# Shaping a minibinder against horse uteroglobin

The binder covers a largely helical surface of uteroglobin from *Equus caballus*, where a broad hydrophobic patch is bordered by polar and charged side chains. Helix 2 of the 93-residue minibinder lies against the patch, while helices 3 and 5 cover its flanks.

Target sequence: EICQSFADIIQGLFLGTPASFEAAVEPFKPDADMKAATTQLKTLVDFLPKNTKDSILKLMDKIAKSPLCA

Starting binder: NKKHLSKMNKGQALLLIIILIITIIALLPNEEEAQAFIKEMEELVEKASLFEFYEILGEKMDEKYEENFDKAPEELRESIRTQYFVFRKKYNQ

Modelled complex:
């Protein structure tokens, strides 16, 4: 449930558009501060090298399947 | 010191974890350090509780912000500052 929403965020952030990313964040019910932060997060991701982004994706998938998300 | 996490819902914690990981990586000076950090986190995922994972990320964020913010690319500084500010605000709540 929330772990599926986590996977959706990662897909939107790394593979999607700004609009699809912001839609993926909504189930988390971010307050104004969190929303502002997530809006600017894609700027950081887009700056990163592809190898780094691929490694982050693997880490995030591991988190989503781990007891941290359970 | 651990009471702040008890006030945070799981969704907020997970969102902050995403913020911290990406922002720390943006603060690292090269690919080698980024990959080492990521590998360290991959290993920690199997061992740590949610709180431990968040605490370790928070400590690394404070360290890397202090060490490297002034060296960050100009075009990223506003976003990095925003991420750090939100982390600190939530941590103090």
């Amino acid at each position: 449930e929330i772990c599926q929403s986590f996977a959706d965020i990662i897909q939107g952030l790394f593979l999607g558009t700004p609009a699809s990313f912001e839609a993926a964040v909504e189930p988390f019910k971010p307050d104004a501060d969190m929303k502002a932060a997530t809006t600017q997060l894609k700027t950081l991701v887009d700056f990163l090298p592809k190898n780094t982004k691929d490694s982050i994706l693997k880490l995030m998938d591991k988190i989503a399947k781990s007891p941290l998300c359970a | 010191n651990k009471k702040h996490l008890s006030k945070m819902n799981k969704g907020q914690a997970l969102l902050l974890i995403i913020i911290l990981i990406i922002t720390i990586i943006a603060l690292l000076p090269n690919e080698e350090e980024a990959q080492a950090f990521i590998k360290e986190m991959e290993e920690l995922v199997e061992k740590a509780s949610l709180f431990e994972f968040y605490e370790i990320l928070g400590e690394k964020m404070d360290e890397k912000y202090e060490e490297n913010f002034d060296k960050a690319p100009e075009e990223l500084r506003e976003s990095i500052r925003t991420q750090y500010f939100v982390f600190r605000k939530k941590y103090n709540q």

All structures here, and all gains, losses and neutral effects, are computed rather than measured. Each mutant is built on and compared with the baseline, the best design so far. Residues belong to the binder unless marked as the target's.

## Mutant 1: I18P

I18P is predicted to strengthen binding. In helix 2, proline touches target Phe6, Ile10 and Met60, just as isoleucine does. Proline usually strains a helix, and the contacts do not explain the gain. This mutant becomes the baseline.

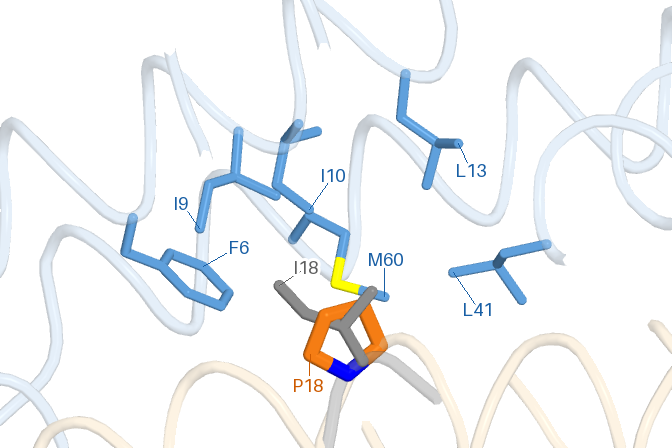
I18P (old side chain gray, new orange) beside target Phe6, Ile10 and Met60 (blue). Here and below, any dashes link polar atoms that lie close in one sampled model; some don't hold up in repeat predictions, and the text doesn't count them.

## Mutant 2: I22V+V45A

With I22V+V45A, the binder is expected to bind much as before. Val22 loses target Phe14 but keeps target Leu41, Leu44 and Val45, while Ala45 in helix 3 only grazes its former partners. The trimming seems tolerated but is not kept.

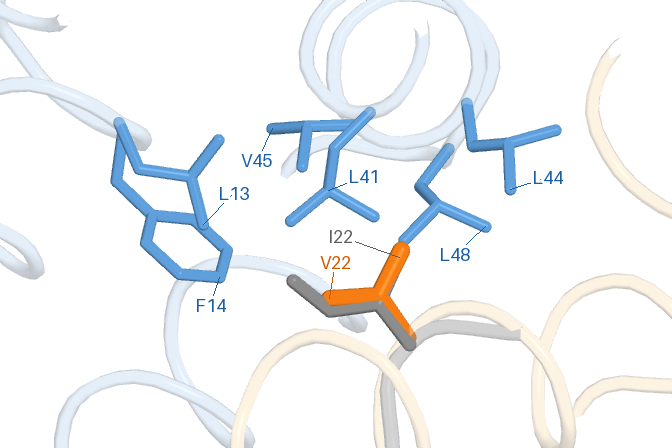
I22V beside target Phe14, Leu41, Leu44 and Val45.

## Mutant 3: P18M+I80G+V86Y

Swapping in P18M+I80G+V86Y gives a weaker predicted binder. Met18 adds target Ile9 and Leu13, and Tyr86 adds target Met34, but Gly80 nearly loses target Leu44. Glycine may also loosen helix 5, though no single mutation can be blamed. The baseline stands.

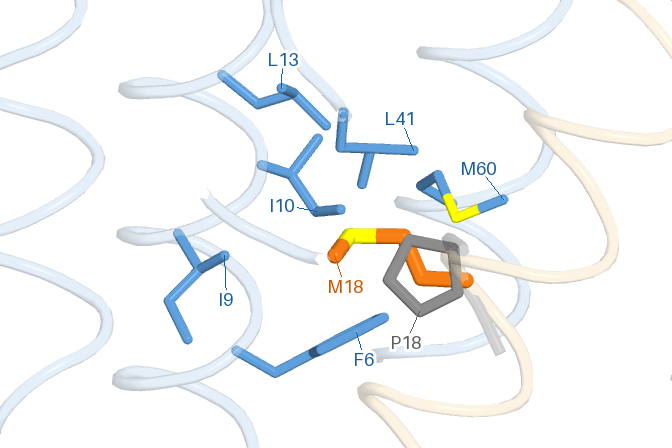
P18M among target Phe6, Ile9, Leu13 and Met60.

## Mutant 4: L14F+I25V+L76I

When L14F+I25V+L76I is modeled, the complex is essentially unaffected. All three positions retain their partners, with Phe14 against target Ile2, Phe6 and Cys69. Hydrophobic character may matter more here than exact shape. None is carried forward.

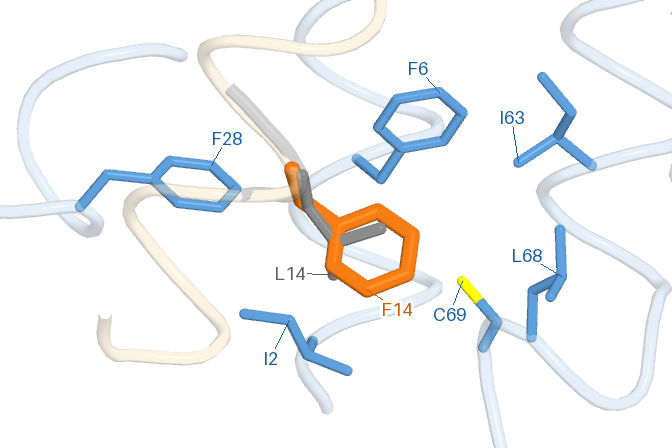
L14F beside target Ile2, Phe6 and Cys69.

## Mutant 5: P18I+E42L+S79V

The computed effect of P18I+E42L+S79V is to leave binding about as it is. Leu42 still meets target Leu59 and Lys62, and Val79 trades a hydrogen bond to target Gln40 for packing. These may offset the return of Ile18, earlier less favorable than proline. The baseline keeps Pro18.

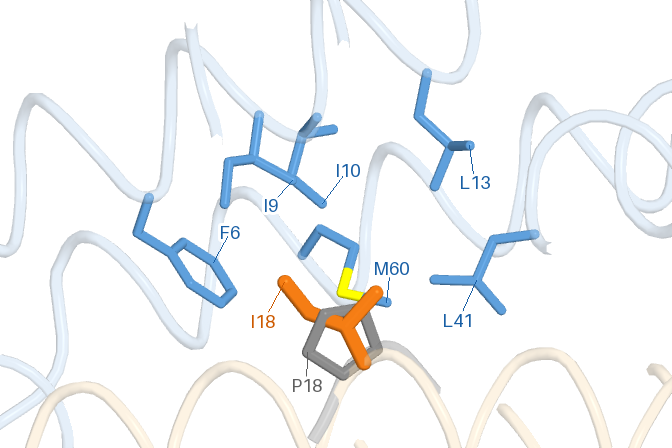
P18I beside target Phe6, Ile10 and Met60.

## Mutant 6: A72V+E78D

Where A72V+E78D is made, predicted affinity is preserved. Loop position 72 has no lasting target contact, and either acid at 78 only brushes target Gln40, so there is probably little to gain or lose. Neither is kept.

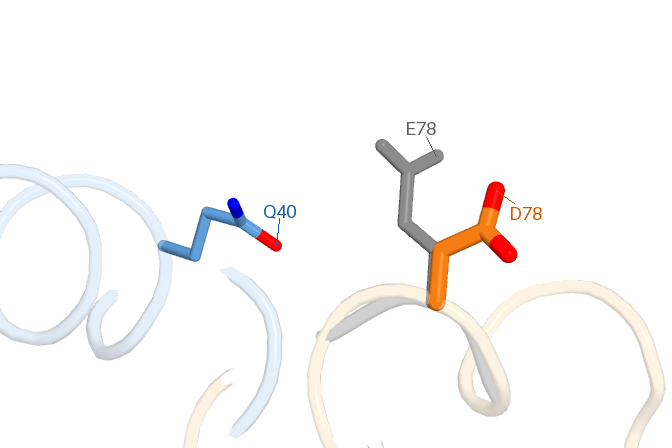
E78D near target Gln40.

## Mutant 7: K90Y

K90Y is expected to leave binding unchanged. In helix 5, a salt bridge to target Asp31 becomes a hydrogen bond, while contact with target Met34 persists. The positive charge therefore seems dispensable, although the baseline retains lysine.

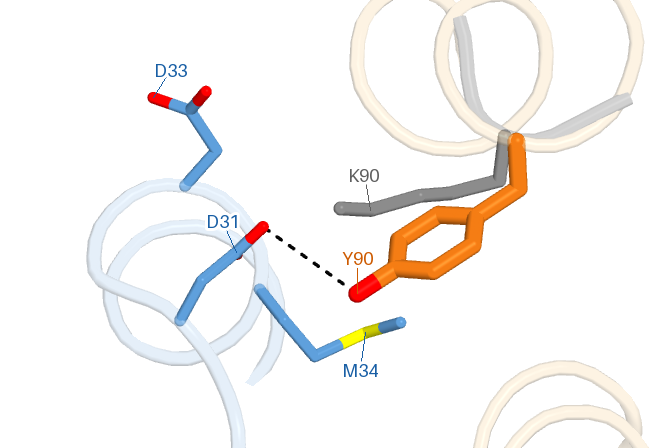
K90Y beside target Asp31 and Met34.

## Mutant 8: I22L+L76I+K89R

Carrying I22L+L76I+K89R, the modeled binder engages the target about as readily as before. Leu22 exchanges target Phe14 and Leu44 for target Ile56, Ile76 keeps its partners, and Arg89 preserves the salt bridge to target Asp33. The chemistry is conserved, and the baseline stays.

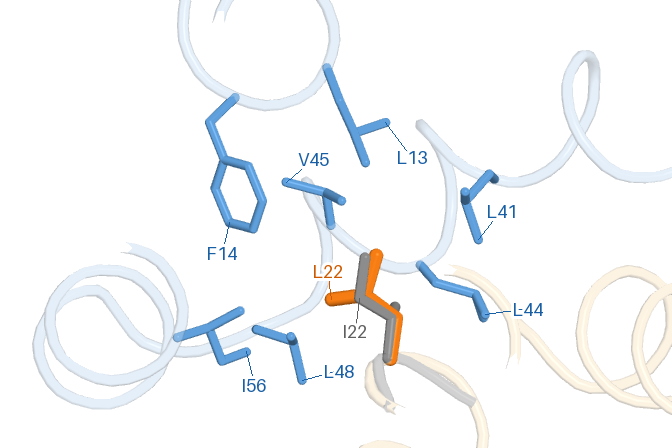
I22L among target Leu41, Val45 and Ile56.

## Mutant 9: G11A+L16M

Introducing G11A+L16M yields a slightly stronger predicted binder. Ala11 rests against target Phe28, which glycine hardly reaches, and Met16 maintains contact with target Met34. Alanine may fill a small gap and steady helix 2, but its contribution is not isolated. Both enter the baseline.

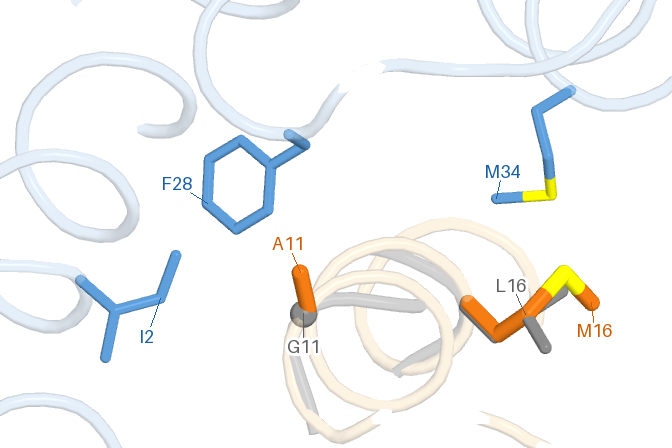
G11A and L16M with target Ile2, Phe28 and Met34.

## Mutant 10: K10F+Q83Y+V86L

When K10F+Q83Y+V86L is modeled, the complex is destabilized. Phe10 cannot make lysine's hydrogen bonds to the backbone of target Cys69 and Ala70. Tyr83 reaches additional target residues, while Leu86 loses target Ala37. Lost polar bonds or crowding along helix 5 could contribute. All three are dropped.

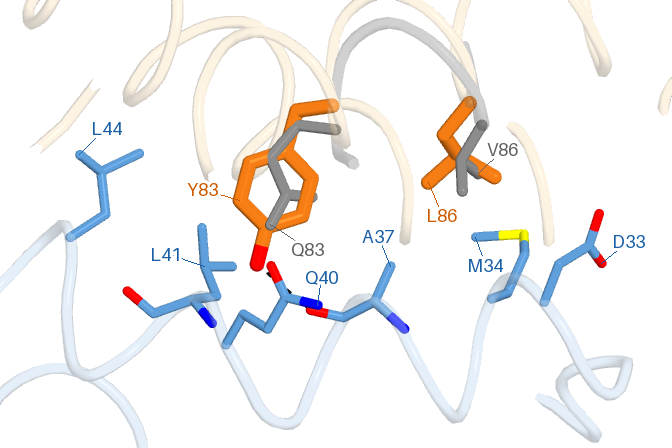
Q83Y and V86L near target Asp33, Ala37 and Leu41.

## Mutant 11: Q12V+I21W+E42D

The predicted effect of Q12V+I21W+E42D is to weaken binding greatly. Val12 remains peripheral, and Asp42 forms a salt bridge with target Lys62. Trp21 adds target Ile63, but Pro18 loses target Ile10 and Met60, and Ile38 loses target Leu59. The bulky ring may wedge the surfaces apart, though it is not tested alone. The baseline stands.

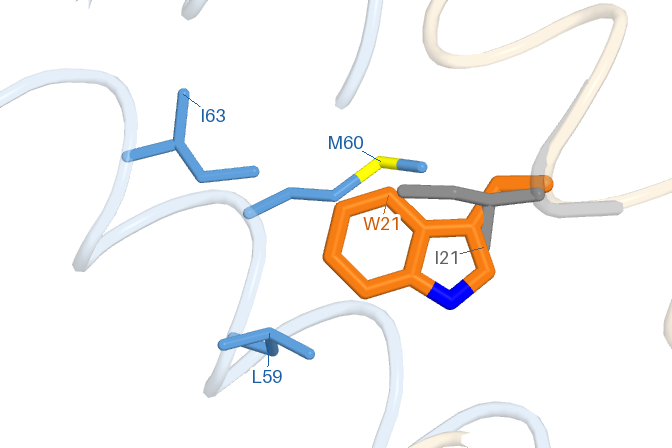
I21W against target Leu59, Met60 and Ile63.

## Mutant 12: L50M+T82V

With L50M+T82V in place, computed affinity holds steady. Met50 in helix 4 settles against target Leu68, while Val82 gives up a hydrogen bond to target Gln40 and touches target Ala36. Lys10 also loses its hydrogen bonds. New packing may balance these losses; neither mutation is kept.

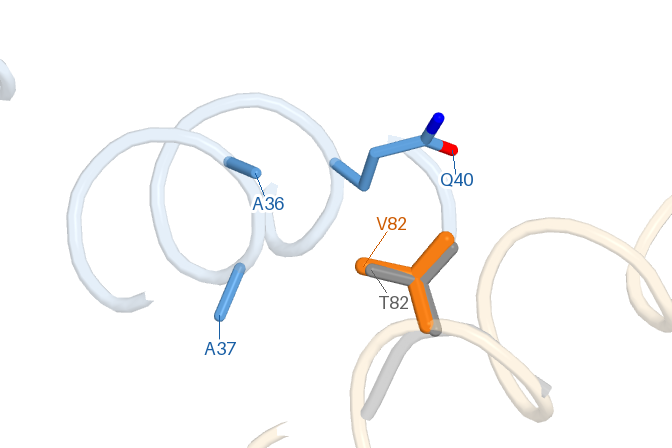
T82V near target Ala36 and Gln40.

## Mutant 13: M41Y+E46Y

M41Y+E46Y is predicted to make little difference to binding. On helix 3, Tyr41 scarcely reaches target Leu59, methionine's partner, and Tyr46 forfeits the salt bridge to target Lys62. Neither interaction appears essential. The baseline is unchanged.

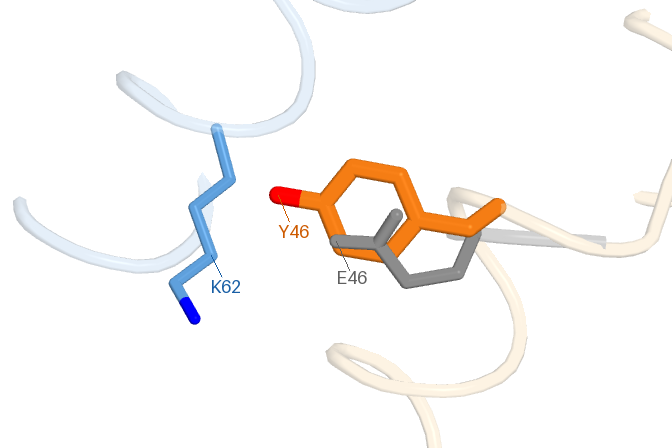
E46Y near target Lys62.

## Mutant 14: A34R

With A34R, the binder is expected to bind as before. Alanine grazes target Thr52; arginine extends toward target Phe47, Leu48 and Pro49 without making firm contact. None of these offers a complementary charge, which may explain the result. Ala34 stays.

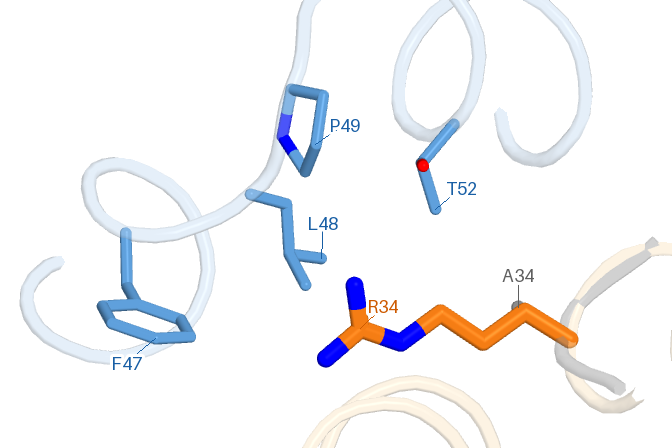
A34R near target Phe47, Leu48, Pro49 and Thr52.

## Mutant 15: I25V+A48Y+Q83N

Swapping in I25V+A48Y+Q83N makes a slightly stronger predicted binder. Val25 retains target Leu48 and Ile56, and loop residue Tyr48 only skims target Leu68. Asn83 loses a hydrogen bond to the backbone of target Ala37 but meets target Gln40. Ile19 gains target Ala37 and Leu41, suggesting a closer fit for helix 2. All three join the baseline.

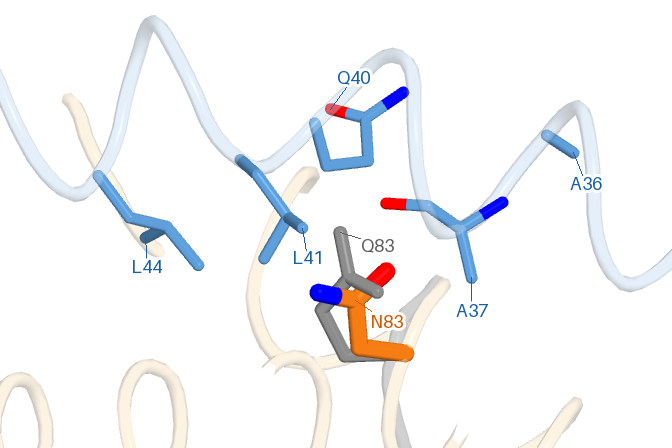
Q83N beside target Ala37 and Gln40.

## Mutant 16: E31M+I38H

When E31M+I38H is modeled, the complex is about as stable as before. Met31 makes firmer contact with target Asn51, while His38 keeps target Ser55 and Ile56 but loses target Leu59. These shifts along helix 3 may cancel, and neither mutation is retained.

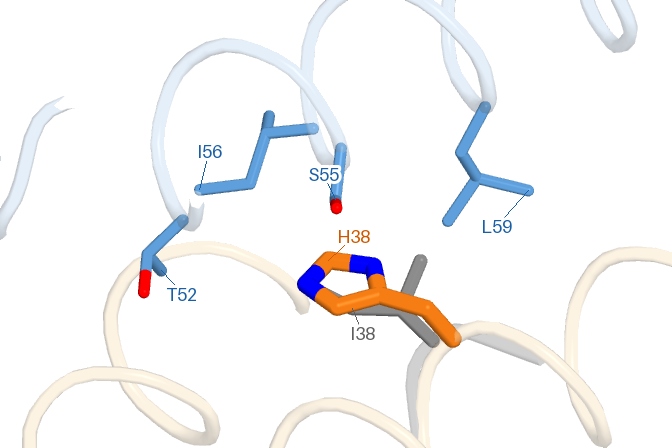
I38H beside target Ser55, Ile56 and Leu59.

## Mutant 17: M16V+Q35N

The computed effect of M16V+Q35N is to weaken binding sharply. Both side chains shorten: Val16 no longer reaches target Met34, and Asn35 loses the hydrogen bond to target Ser55. That bond also disappears in mutant 16 without penalty, which points tentatively toward position 16. Both mutations are discarded.

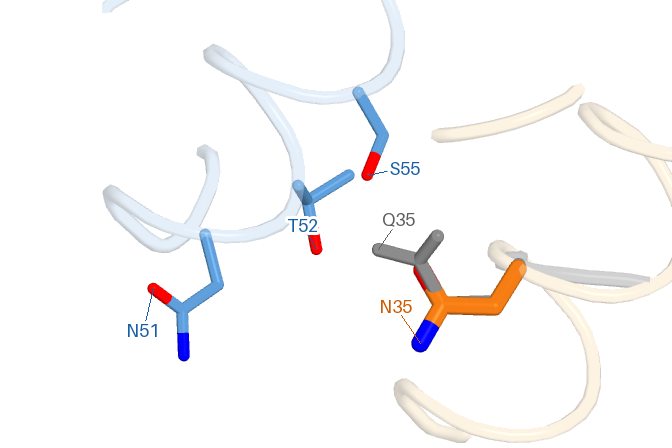
Q35N near target Asn51, Thr52 and Ser55.

## Mutant 18: I22L+N83Q

Where I22L+N83Q is made, predicted affinity is roughly preserved. Leu22 trades target Phe14 and Leu44 for target Leu13, and Gln83 recovers its hydrogen bond to target Ala37 while leaving target Gln40. The exchanges seem to balance, and the baseline stays.

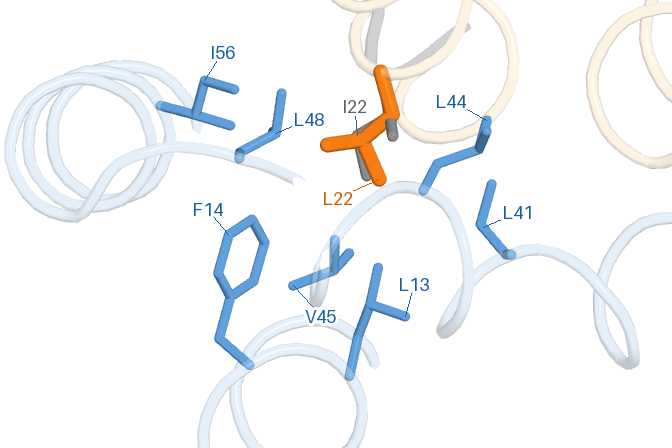
I22L among target Leu13, Leu41, Val45 and Ile56.

## Mutant 19: P18L+I22V

P18L+I22V is predicted to strengthen binding slightly. Leu18 keeps target Phe6 and Met60 and exchanges target Ile10 for Leu13 and Leu41. Val22 withdraws from target Phe14 and Ile56. Leucine suits a helix, and a smaller neighbor one turn away may give it room, though the effects are not separated. Both are kept.

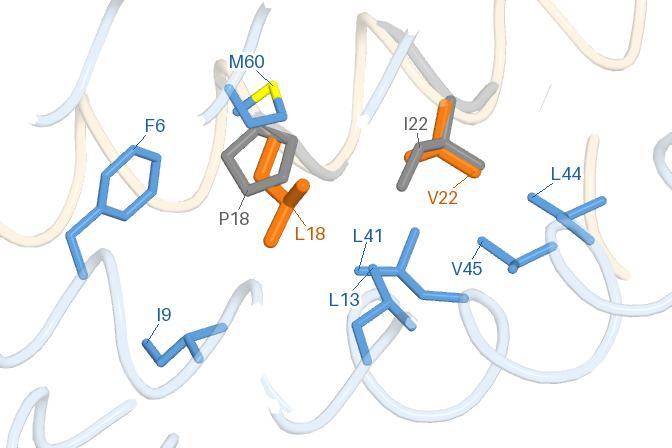
P18L and I22V among target Phe6, Leu13, Leu41 and Val45.

## The final design and what the target favors

Mutant 19 is the best design overall, with far better predicted binding than the start, from which it differs by G11A+L16M+I18L+I22V+I25V+A48Y+Q83N.

Final binder: NKKHLSKMNKAQALLMILILIVTIVALLPNEEEAQAFIKEMEELVEKYSLFEFYEILGEKMDEKYEENFDKAPEELRESIRTNYFVFRKKYNQ

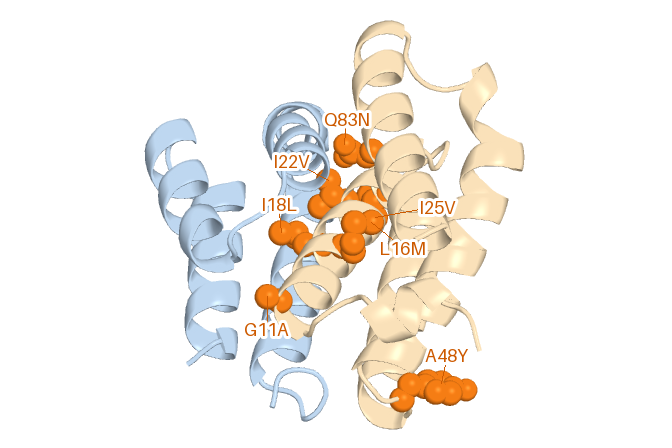
The final complex, with the target pale blue, the binder pale orange and changed side chains as orange spheres.

The predictions favor a hydrophobic helix 2 with carefully sized side chains: alanine at 11 against target Phe28, leucines at 14, 15 and 18, methionine at 16 reaching target Met34, isoleucines at 19 and 21, and compact valines at 22 and 25. Ile38, Phe53 and Leu76 extend this nonpolar surface.

Around it, the favored design places Lys10 against the target's terminal backbone, Gln35 at target Ser55, Ser79 and Asn83 at target Gln40, and Lys89 and Lys90 opposite target Asp33 and Asp31. Several of these outer contacts appear replaceable.

The predictions argue against great bulk at 21, shortening 16 and 35 together, glycine at 80, and paired aromatics at 10 and 83, although each warning rests on combined mutations. Added contact alone does not ensure better predicted binding; a side chain must apparently also let its neighbors fit.